Client: My starting design is an antibody Fv against 50S ribosomal protein L38e from the TACK group. How does it sit?

Target: MIYFSWWSEMPTEIKDVDEFIEISRRARYCLVKRLKDIVKLKLRTRRMLYTLKVKPSRTDEILKKIHCEVREI

Starting design: VH: QVQLVQSGAEVKKPGASVKVSCKGSGYTSDFAYYHWVRQAPGQRLEWIGEIFPTTGITKYNQKFKGRVTLTVDISASTAYMELSSLRSEDTAVYYCARLPSLKSRAPNYIWGQGTLVTVSS VL: DVVMTQSPLSLPVTPGEPASISCRSSQSDDDDDLRWWYNWYLQKPGQSPQLLIYGAKIRASGVPDRFSGSGSGTDFTLKISRVEAEDVGVYYCMQEEQDEDTFGQGTKVEIK

Co-folded model of the target and the binder:
């Protein structure tokens, strides 16, 4: 695998909740993947997959602010 | 019971515009898209576009380049699709569709009853 | 642009016999979290479309187990193990992607 191709396909982790919410305005879906101790919120735009990791207790608060349709996966 | 009720059939001449309404009842979420899909006689389903109610952000099928406008009136629970510069090939049944719940992984849309738009000279 | 190609376009069947419909997407989905964006709908005569299968292989609620979906990459299949008279209608595959939804041409299933 060429290093350059691998880098361009890797998810981009966002740590700032407000930045993630703003990105959601240009994403079609926000995917929610619930794991035991963490929830991954995912936004796929044209060429980038953005991921926000949040505690389960904060997930519903953040989802109310998302600017695209939310789906559980 | 969740329902989407669309406006009635329309007959239009080429070059005119049509505006179809889609009113939701019994449904509770502003966080699901309104989708619009059409079906010409004997043809496949064709996705027209979508609008997210709270932001007004739209995405359109490129085929309709500048001829379609989607809007929503949140307070009336009503979405609108306007198609301008009508052509005879725009004769079709136009559907709106929406998810009734955001807690499902399934795209189990509730569909409106359809609105027949006939374009003839 | 995504193109969804179904085969066959017309499928006359005898009740009690199996049926199979294939669908090919011009766009491959390499992300497992997005794989479930491939769906099958049935439009019965005079009705709106209804979901049968989502995520390529998961039956929607209330759909009989004679319906099954399979596939990977760009090739997807809907199977009906034993066709019943109520199964007549047009079957559509559909891909949800980041910028648009795309339907296949439809496969008309009818009793011969």
């Amino acid at each position: 695998m060429i290093y350059f191709s691998w880098w361009s396909e890797m998810p981009t982790e966002i740590k700032d909740v407000d930045e993630f919410i703003e990105i959601s305005r240009r994403a079609r879906y926000c995917l929610v993947k619930r794991l035991k101790d963490i929830v991954k919120l995912k936004l796929r735009t044209r060429r980038m997959l953005y991921t926000l990791k949040v505690k389960p207790s904060r997930t519903d608060e953040i989802l109310k602010k998302i600017h695209c349709e939310v789906r559980e996966i | 019971q969740v329902q989407l009720v669309q406006s009635g059939a329309e007959v239009k001449k080429p070059g005119a515009s049509v505006k179809v309404s889609c009113k939701g009842s019994g449904y509770t979420s502003d966080f699901a898209y309104y989708h619009w899909v059409r079906q010409a006689p004997g043809q496949r389903l064709e996705w027209i576009g979508e609008i997210f109610p709270t932001t007004g952000i739209t995405k359109y099928n490129q085929k309709f380049k500048g001829r379609v406008t989607l809007t929503v009136d949140i307070s009336a629970s009503t979405a609108y699709m306007e198609l301008s510069s009508l052509r005879s090939e725009d004769t079709a049944v136009y559907y709106c569709a929406r998810l009734p719940s955001l807690k499902s992984r399934a795209p189990n849309y509730i569909w409106g009853q359809g609105t027949l738009v006939t374009v003839s000279s | 642009d995504v193109v969804m190609t179904q085969s066959p376009l017309s499928l006359p069947v005898t009740p009690g016999e199996p049926a199979s419909i294939s669908c090919r997407s011009s766009q491959s989905d390499d992300d497992d979290d997005l794989r479930w964006w491939y769906n099958w709908y049935l439009q019965k005569p005079g009705q709106s479309p209804q979901l049968l299968i989502y995520g390529a292989k998961i039956r929607a609620s209330g759909v009989p187990d004679r319906f099954s979906g399979s596939g990977s990459g760009t090739d997807f299949t809907l199977k009906i193990s034993r066709v019943e008279a109520e199964d007549v209608g047009v079957y559509y595959c559909m891909q949800e992607e980041q910028d648009e939804d795309t339907f296949g041409q439809g496969t008309k299933v009818e009793i011969k």

Consultant: All structures and binding changes here are computed by modelling each variant's interface, not measured. Numbering is sequential along each chain; binder residues carry VH or VL, and unlabelled residues are the target's.

Arg28 forms salt bridges with VH Glu50 and VL Asp101, and hydrogen bonds with the backbones of VL Glu97 and VL Glu100. VH Tyr33 lies against Arg28, Tyr29 and Glu69. VL Asp33 pairs with Lys42 and VL Glu96 with Arg71, while VH Arg105 rests on Glu72 and Ile73.

Client: What does VL Glu97Leu do?

Consultant: It is predicted to impair binding. This CDR-L3 glutamate bonds to Arg28 through its backbone, which leucine could also do. The variant cannot be placed reliably, so contacts leave the loss unexplained.

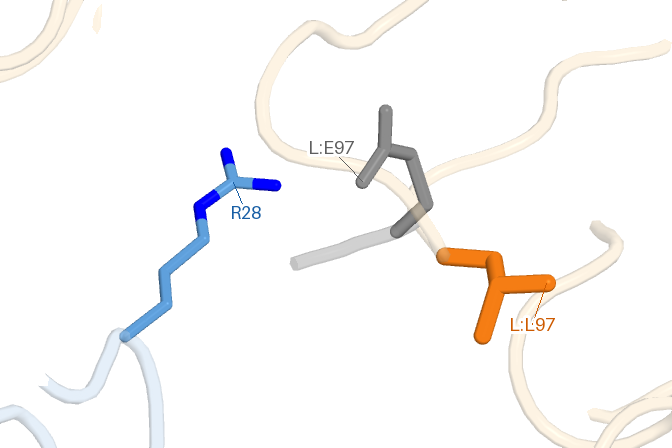
VL Glu97Leu overlaid on the earlier pose near Arg28, with the old side chain gray, the new one orange and target residues blue. The close-ups each come from a single predicted structure, whose polar contacts are dashed; the discussion ignores those that don't recur across predictions.

Client: And VL Asp101Tyr?

Consultant: Predicted binding is weaker. Tyrosine lacks the charge that pairs the aspartate with Arg28, a plausible cause, although the variant's pose is uncertain.

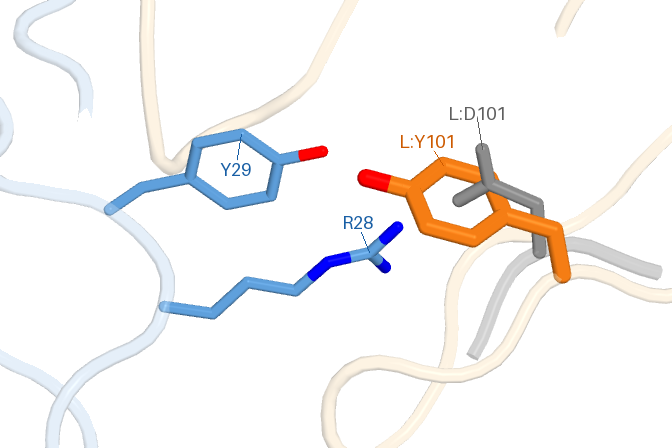
VL Asp101Tyr overlaid on the earlier pose, with Arg28 and Tyr29.

Client: What about VH Leu99Asp, in CDR-H3?

Consultant: This is predicted to impair binding, so the start remains the running best. The leucine lies against Glu69. No dependable pose emerges for aspartate, but I would infer repulsion between the neighboring acids.

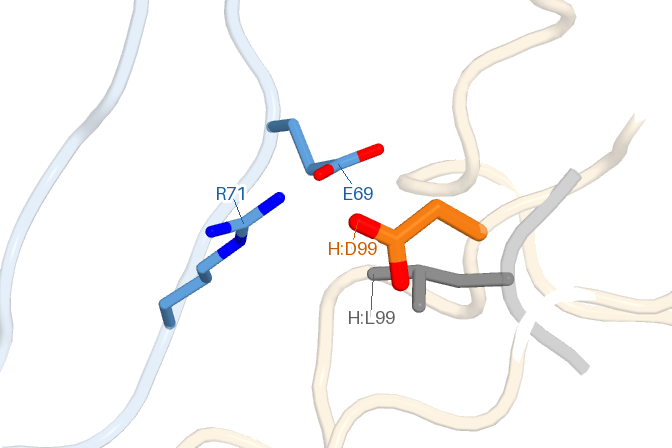
VH Leu99Asp overlaid on the earlier pose, with Glu69 and Arg71.

Client: How do VH Phe31Lys and VL Gln98Asp fare together?

Consultant: They are predicted to improve binding, and both enter the running best. In CDR-H1, the phenylalanine only grazes the target, whereas lysine hydrogen-bonds to the backbone of Lys64. In CDR-L3, aspartate turns faint contacts with Arg44 and Thr45 into closer packing that includes Arg46. An acid plausibly suits that basic patch, but neither substitution can take sole credit.

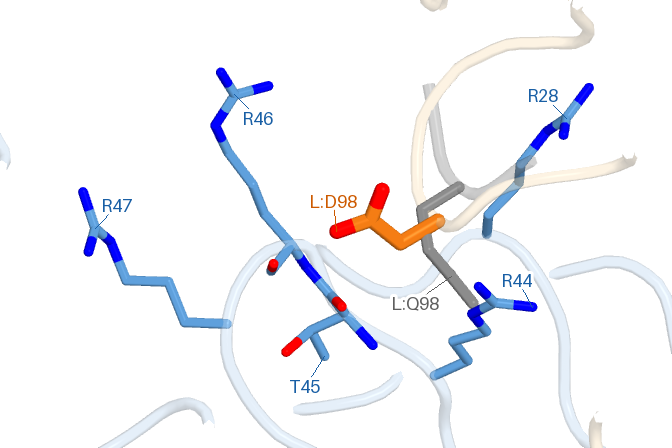
VL Gln98Asp among Arg28, Arg44, Thr45, Arg46 and Arg47.

Client: What happens with VH Arg105Ile and VL Glu97Asn?

Consultant: Predicted binding is much weaker. In the running best, VH Arg105 contacts Glu72 and Ile73 and hydrogen-bonds to the latter's backbone; isoleucine keeps only the packing against Ile73. VL Asn97 preserves the backbone bond to Arg28, but the pose shifts and VH Tyr33 stops resting against that arginine.

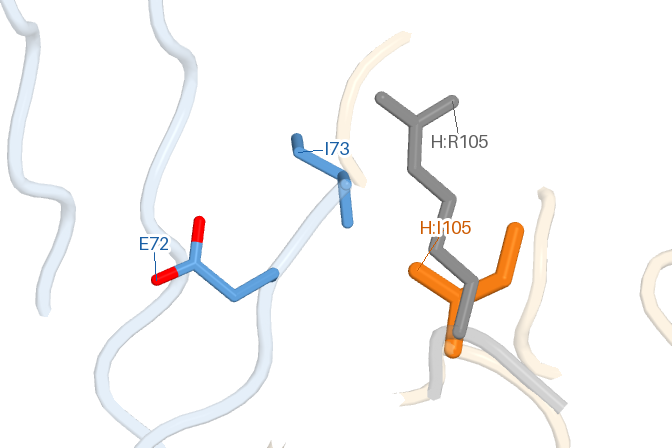
VH Arg105Ile beside Glu72 and Ile73.

Client: And VH Phe52Tyr and VH Lys31Ser with VL Asp33Glu and VL Asp101Tyr?

Consultant: The set is predicted to impair binding greatly. It alters the residues that meet the His67 to Glu69 loop, bond to Lys64, and pair with Lys33, Lys42 and Arg28. Without a trustworthy pose I cannot divide the blame, though VL Asp101Tyr is already unfavorable alone in the starting design.

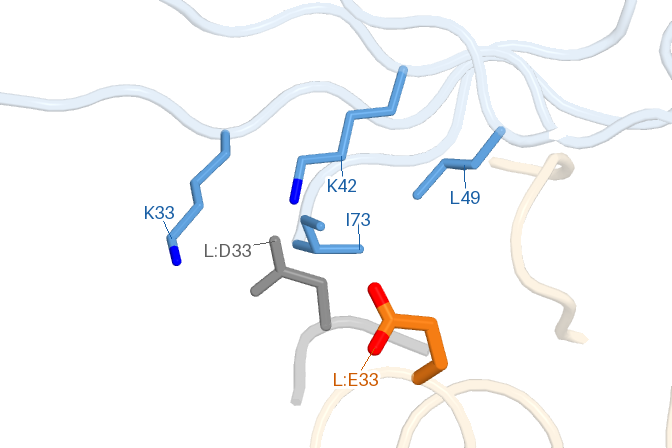
VL Asp33Glu overlaid on the earlier pose, with Lys33, Lys42, Leu49 and Ile73.

Client: What of VH Lys59Glu, VH Arg105Met, VH Tyr109Trp and VL Asp98Tyr?

Consultant: Predicted binding is weaker. VH position 59 trades packing against Arg28 for a glancing contact with Arg46, methionine keeps only the Ile73 packing, and tryptophan finds no stable partner. VL Tyr98 covers the same residues as the aspartate, so the cost may lie in the VH changes or the lost negative charge at VL 98.

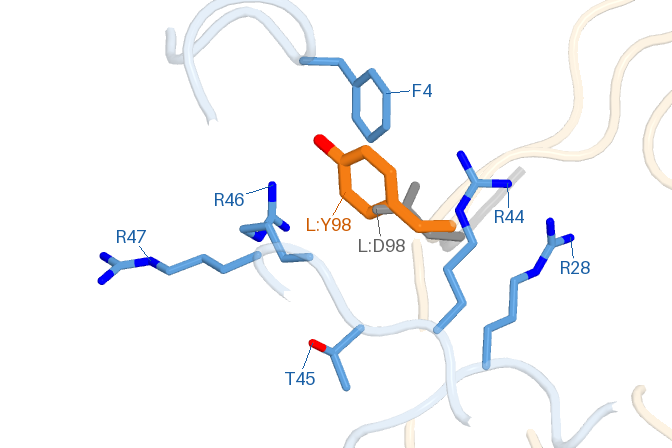
VL Asp98Tyr with nearby residues including Arg44, Thr45 and Arg46.

Client: Suppose VH Arg105Met comes with VL Trp37Phe?

Consultant: That pair is predicted to impair binding sharply. Methionine touches Leu31 and Ile73 but gives up Glu72 and the hydrogen bond. In CDR-L1, the smaller ring keeps Tyr29 and reaches Arg44 while losing Leu31 and Arg71. Either change could be responsible.

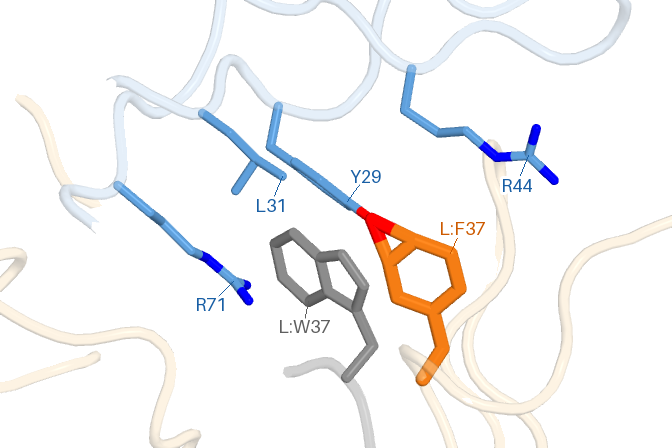
VL Trp37Phe among Tyr29, Leu31, Arg44 and Arg71.

Client: How about VH Ala32His, VH Pro107Trp, VL Asp29Trp and VL Asp98Glu?

Consultant: Predicted binding is far weaker. The histidine gains a hydrogen bond to Glu69, and VH Trp107 spreads over Leu31, Arg71 and Ile73. However, VL Trp29 replaces a salt bridge to Arg44 with packing, and VL Glu98 loses touch with that arginine. Added bulk apparently does not repay such losses.

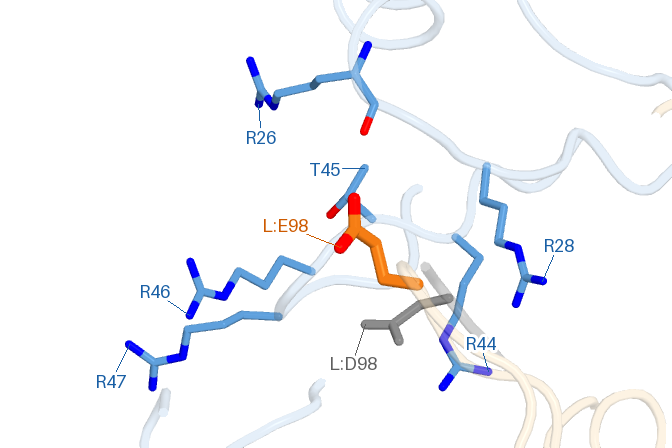
VL Asp98Glu with nearby residues including Arg44, Thr45 and Arg46.

Client: And VH Tyr33Trp with VH Tyr109Val?

Consultant: They are predicted to impair binding severely, leaving the pose uncertain. VH Tyr33 hydrogen-bonds to the backbone of Arg28 at the heart of the site, whereas VH Tyr109 only brushes Tyr29 and Arg71. I suspect the bulkier tryptophan, which lacks the hydroxyl, but it is not tested alone.

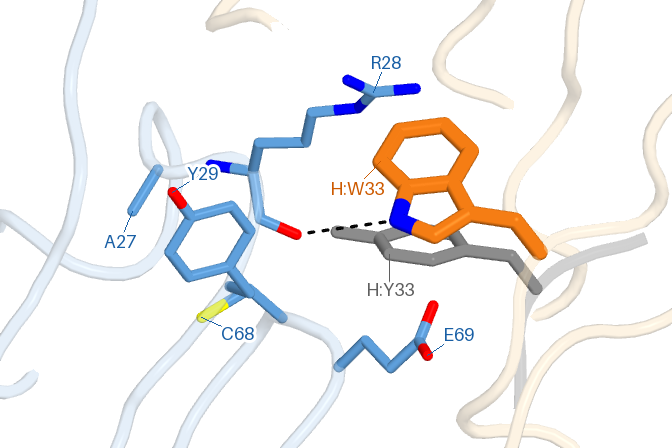
VH Tyr33Trp among Ala27, Arg28, Tyr29, Cys68 and Glu69.

Client: What does VH Arg105Ile do by itself?

Consultant: Predicted binding is much weaker. Isoleucine again loses Glu72 and the bond to the Ile73 backbone, and VL Trp37 parts from Arg71. In this setting, arginine's long, hydrogen-bonding side chain seems important, which could account for the earlier losses involving this position.

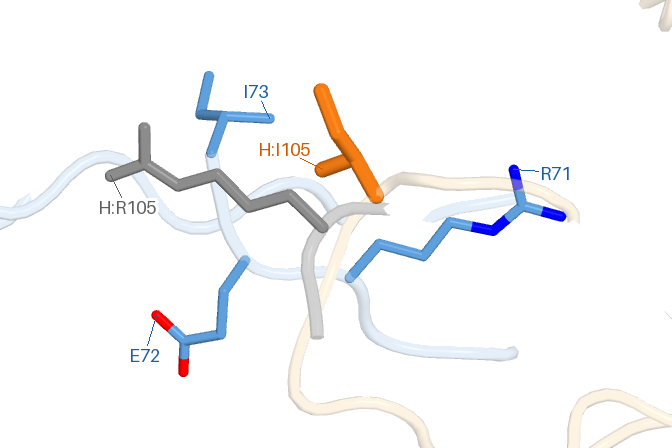
VH Arg105Ile beside Arg71, Glu72 and Ile73.

Client: What about VH Thr54Tyr, VH Arg105Ile, VH Pro107Gly and VL Trp36Ser?

Consultant: Together they are predicted to improve binding, and all join the running best. In CDR-H2, tyrosine lies against His67 and hydrogen-bonds to it, where threonine has no lasting contact. The pose shifts: VH Ile105 now meets Glu72, VH Ser104 bonds backbone to backbone with Glu72, and VH Lys103 pairs with Asp60.

Neither the glycine nor the new serine holds the target steadily. Replacing rigid proline with glycine may let CDR-H3 align with the target's strand and accommodate isoleucine, but no variant isolates that effect.

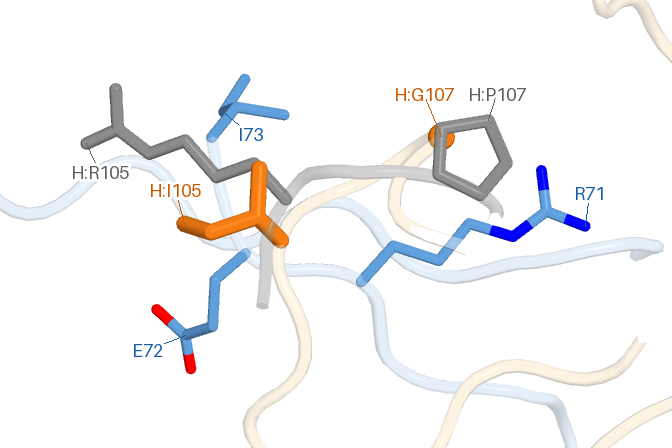
VH Arg105Ile and VH Pro107Gly beside Arg71, Glu72 and Ile73.

Client: And VL Glu100Pro?

Consultant: It is predicted to impair binding. The backbone hydrogen bond to Arg28 disappears and the pose moves, although VL Asp99 picks up a salt bridge to that arginine. Proline probably restricts the loop's shape unfavorably.

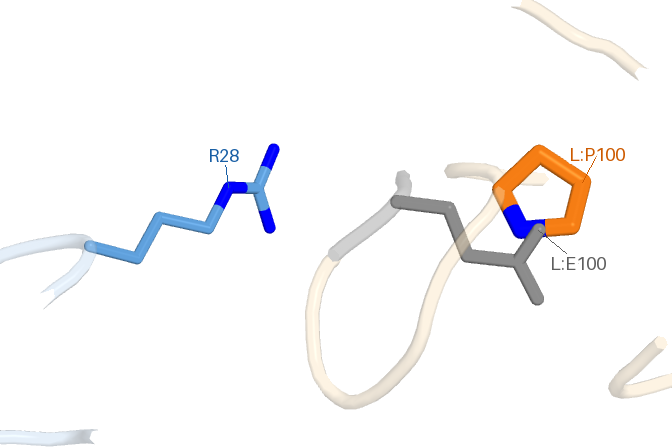
VL Glu100Pro near Arg28.

Client: How does VL Asp98Lys compare?

Consultant: Predicted binding is essentially unchanged, and the running best keeps aspartate. Lysine lies against Arg44 and Arg46 just as aspartate does, while VL Asp29 gains a salt bridge to Arg44. Negative charge at VL 98 therefore seems dispensable in this pose.

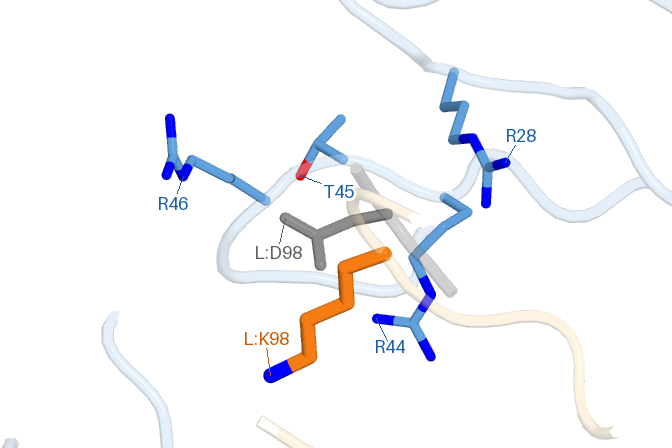
VL Asp98Lys among Arg28, Arg44, Thr45 and Arg46.

Client: What follows from VH Tyr54Asn and VH Ser104Lys?

Consultant: Predicted binding is far weaker, and the complex has no reliable arrangement. The replaced residues hold His67 and the backbone of Glu72, so disturbing either attachment could explain it.

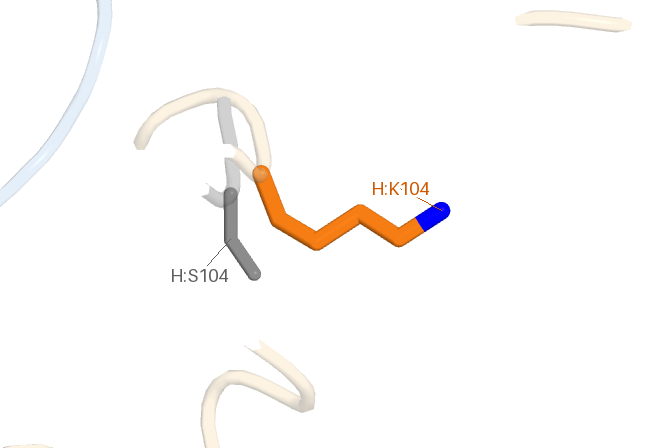
VH Ser104Lys, with no target residue close enough to be drawn.

Client: What does VL Glu97Asn do by itself?

Consultant: It is predicted to improve binding greatly, and becomes part of the running best. The contacts do not explain why: the backbone bond to Arg28 fades to a slight touch, and VH Lys59 approaches the like-charged Arg46. The earlier variant with this asparagine has a different background and also carries VH Arg105Ile, which is costly there even alone.

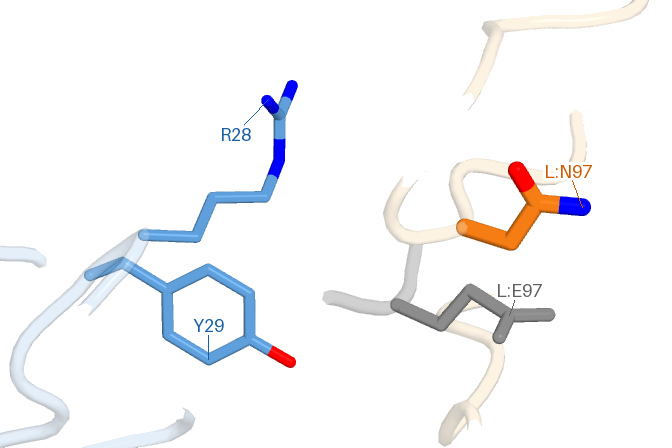
VL Glu97Asn near Arg28 and Tyr29.

Client: And VH Leu102Tyr with VH Ser104Tyr?

Consultant: The pair is predicted to impair binding heavily. VH Tyr102 gains packing against Leu63 and Val70, but VH Tyr104 loses the backbone pairing with Glu72, and VL Trp37 leaves Ile73. Larger side chains may keep the loop from lying along the strand.

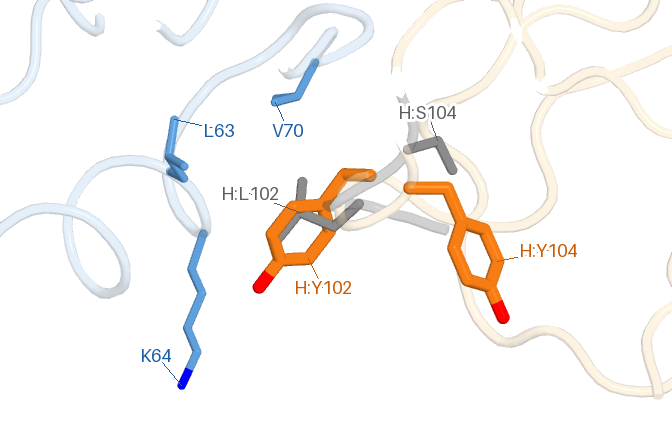
VH Leu102Tyr and VH Ser104Tyr with Leu63, Lys64 and Val70.

Client: Which design is best overall?

Consultant: The one carrying VH Phe31Lys, VH Thr54Tyr, VH Arg105Ile, VH Pro107Gly, VL Trp36Ser, VL Glu97Asn and VL Gln98Asp. Its predicted binding is much stronger than the start's, and its interface is modelled with confidence.

Final design: VH: QVQLVQSGAEVKKPGASVKVSCKGSGYTSDKAYYHWVRQAPGQRLEWIGEIFPYTGITKYNQKFKGRVTLTVDISASTAYMELSSLRSEDTAVYYCARLPSLKSIAGNYIWGQGTLVTVSS VL: DVVMTQSPLSLPVTPGEPASISCRSSQSDDDDDLRSWYNWYLQKPGQSPQLLIYGAKIRASGVPDRFSGSGSGTDFTLKISRVEAEDVGVYYCMQENDDEDTFGQGTKVEIK

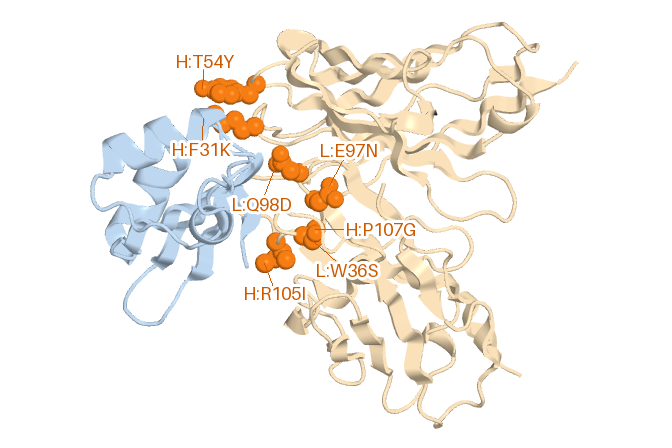
The whole final complex, with the target pale blue, the binder pale orange and side chains that differ from the start as orange spheres.

Client: So what does this target want from a binder?

Consultant: The predictions favor acids facing its arginines: VH Glu50 at Arg28, VL Glu96 at Arg28 and Arg71, and VL Asp98 and VL Asp99 at Arg46. Not every nearby position needs one, since VL 98 tolerates lysine and VL 97 does better with asparagine in the final setting.

They also favor aromatic side chains across the site: VH Tyr33 against Arg28 and Glu69, VH Phe52 and VH Tyr54 on the His67 to Glu69 loop, and VL Trp37 on Leu31 and Ile73. VH Lys31 adds a hydrogen bond to the Ile66 backbone. In CDR-H3, small VH Ser104 and VH Ala106 pair with the backbone of Glu72, while VH Lys103 reaches Asp60.

They disfavor aspartate at VH 99 beside Glu69, leucine at VL 97, proline at VL 100 and tyrosine at VL 101, as well as combinations that enlarge VH 33 or VH 104. At VH 105 the preference depends on context: avoid replacing arginine with isoleucine alone, since that is favored only alongside the substitutions that come with the new CDR-H3 contacts.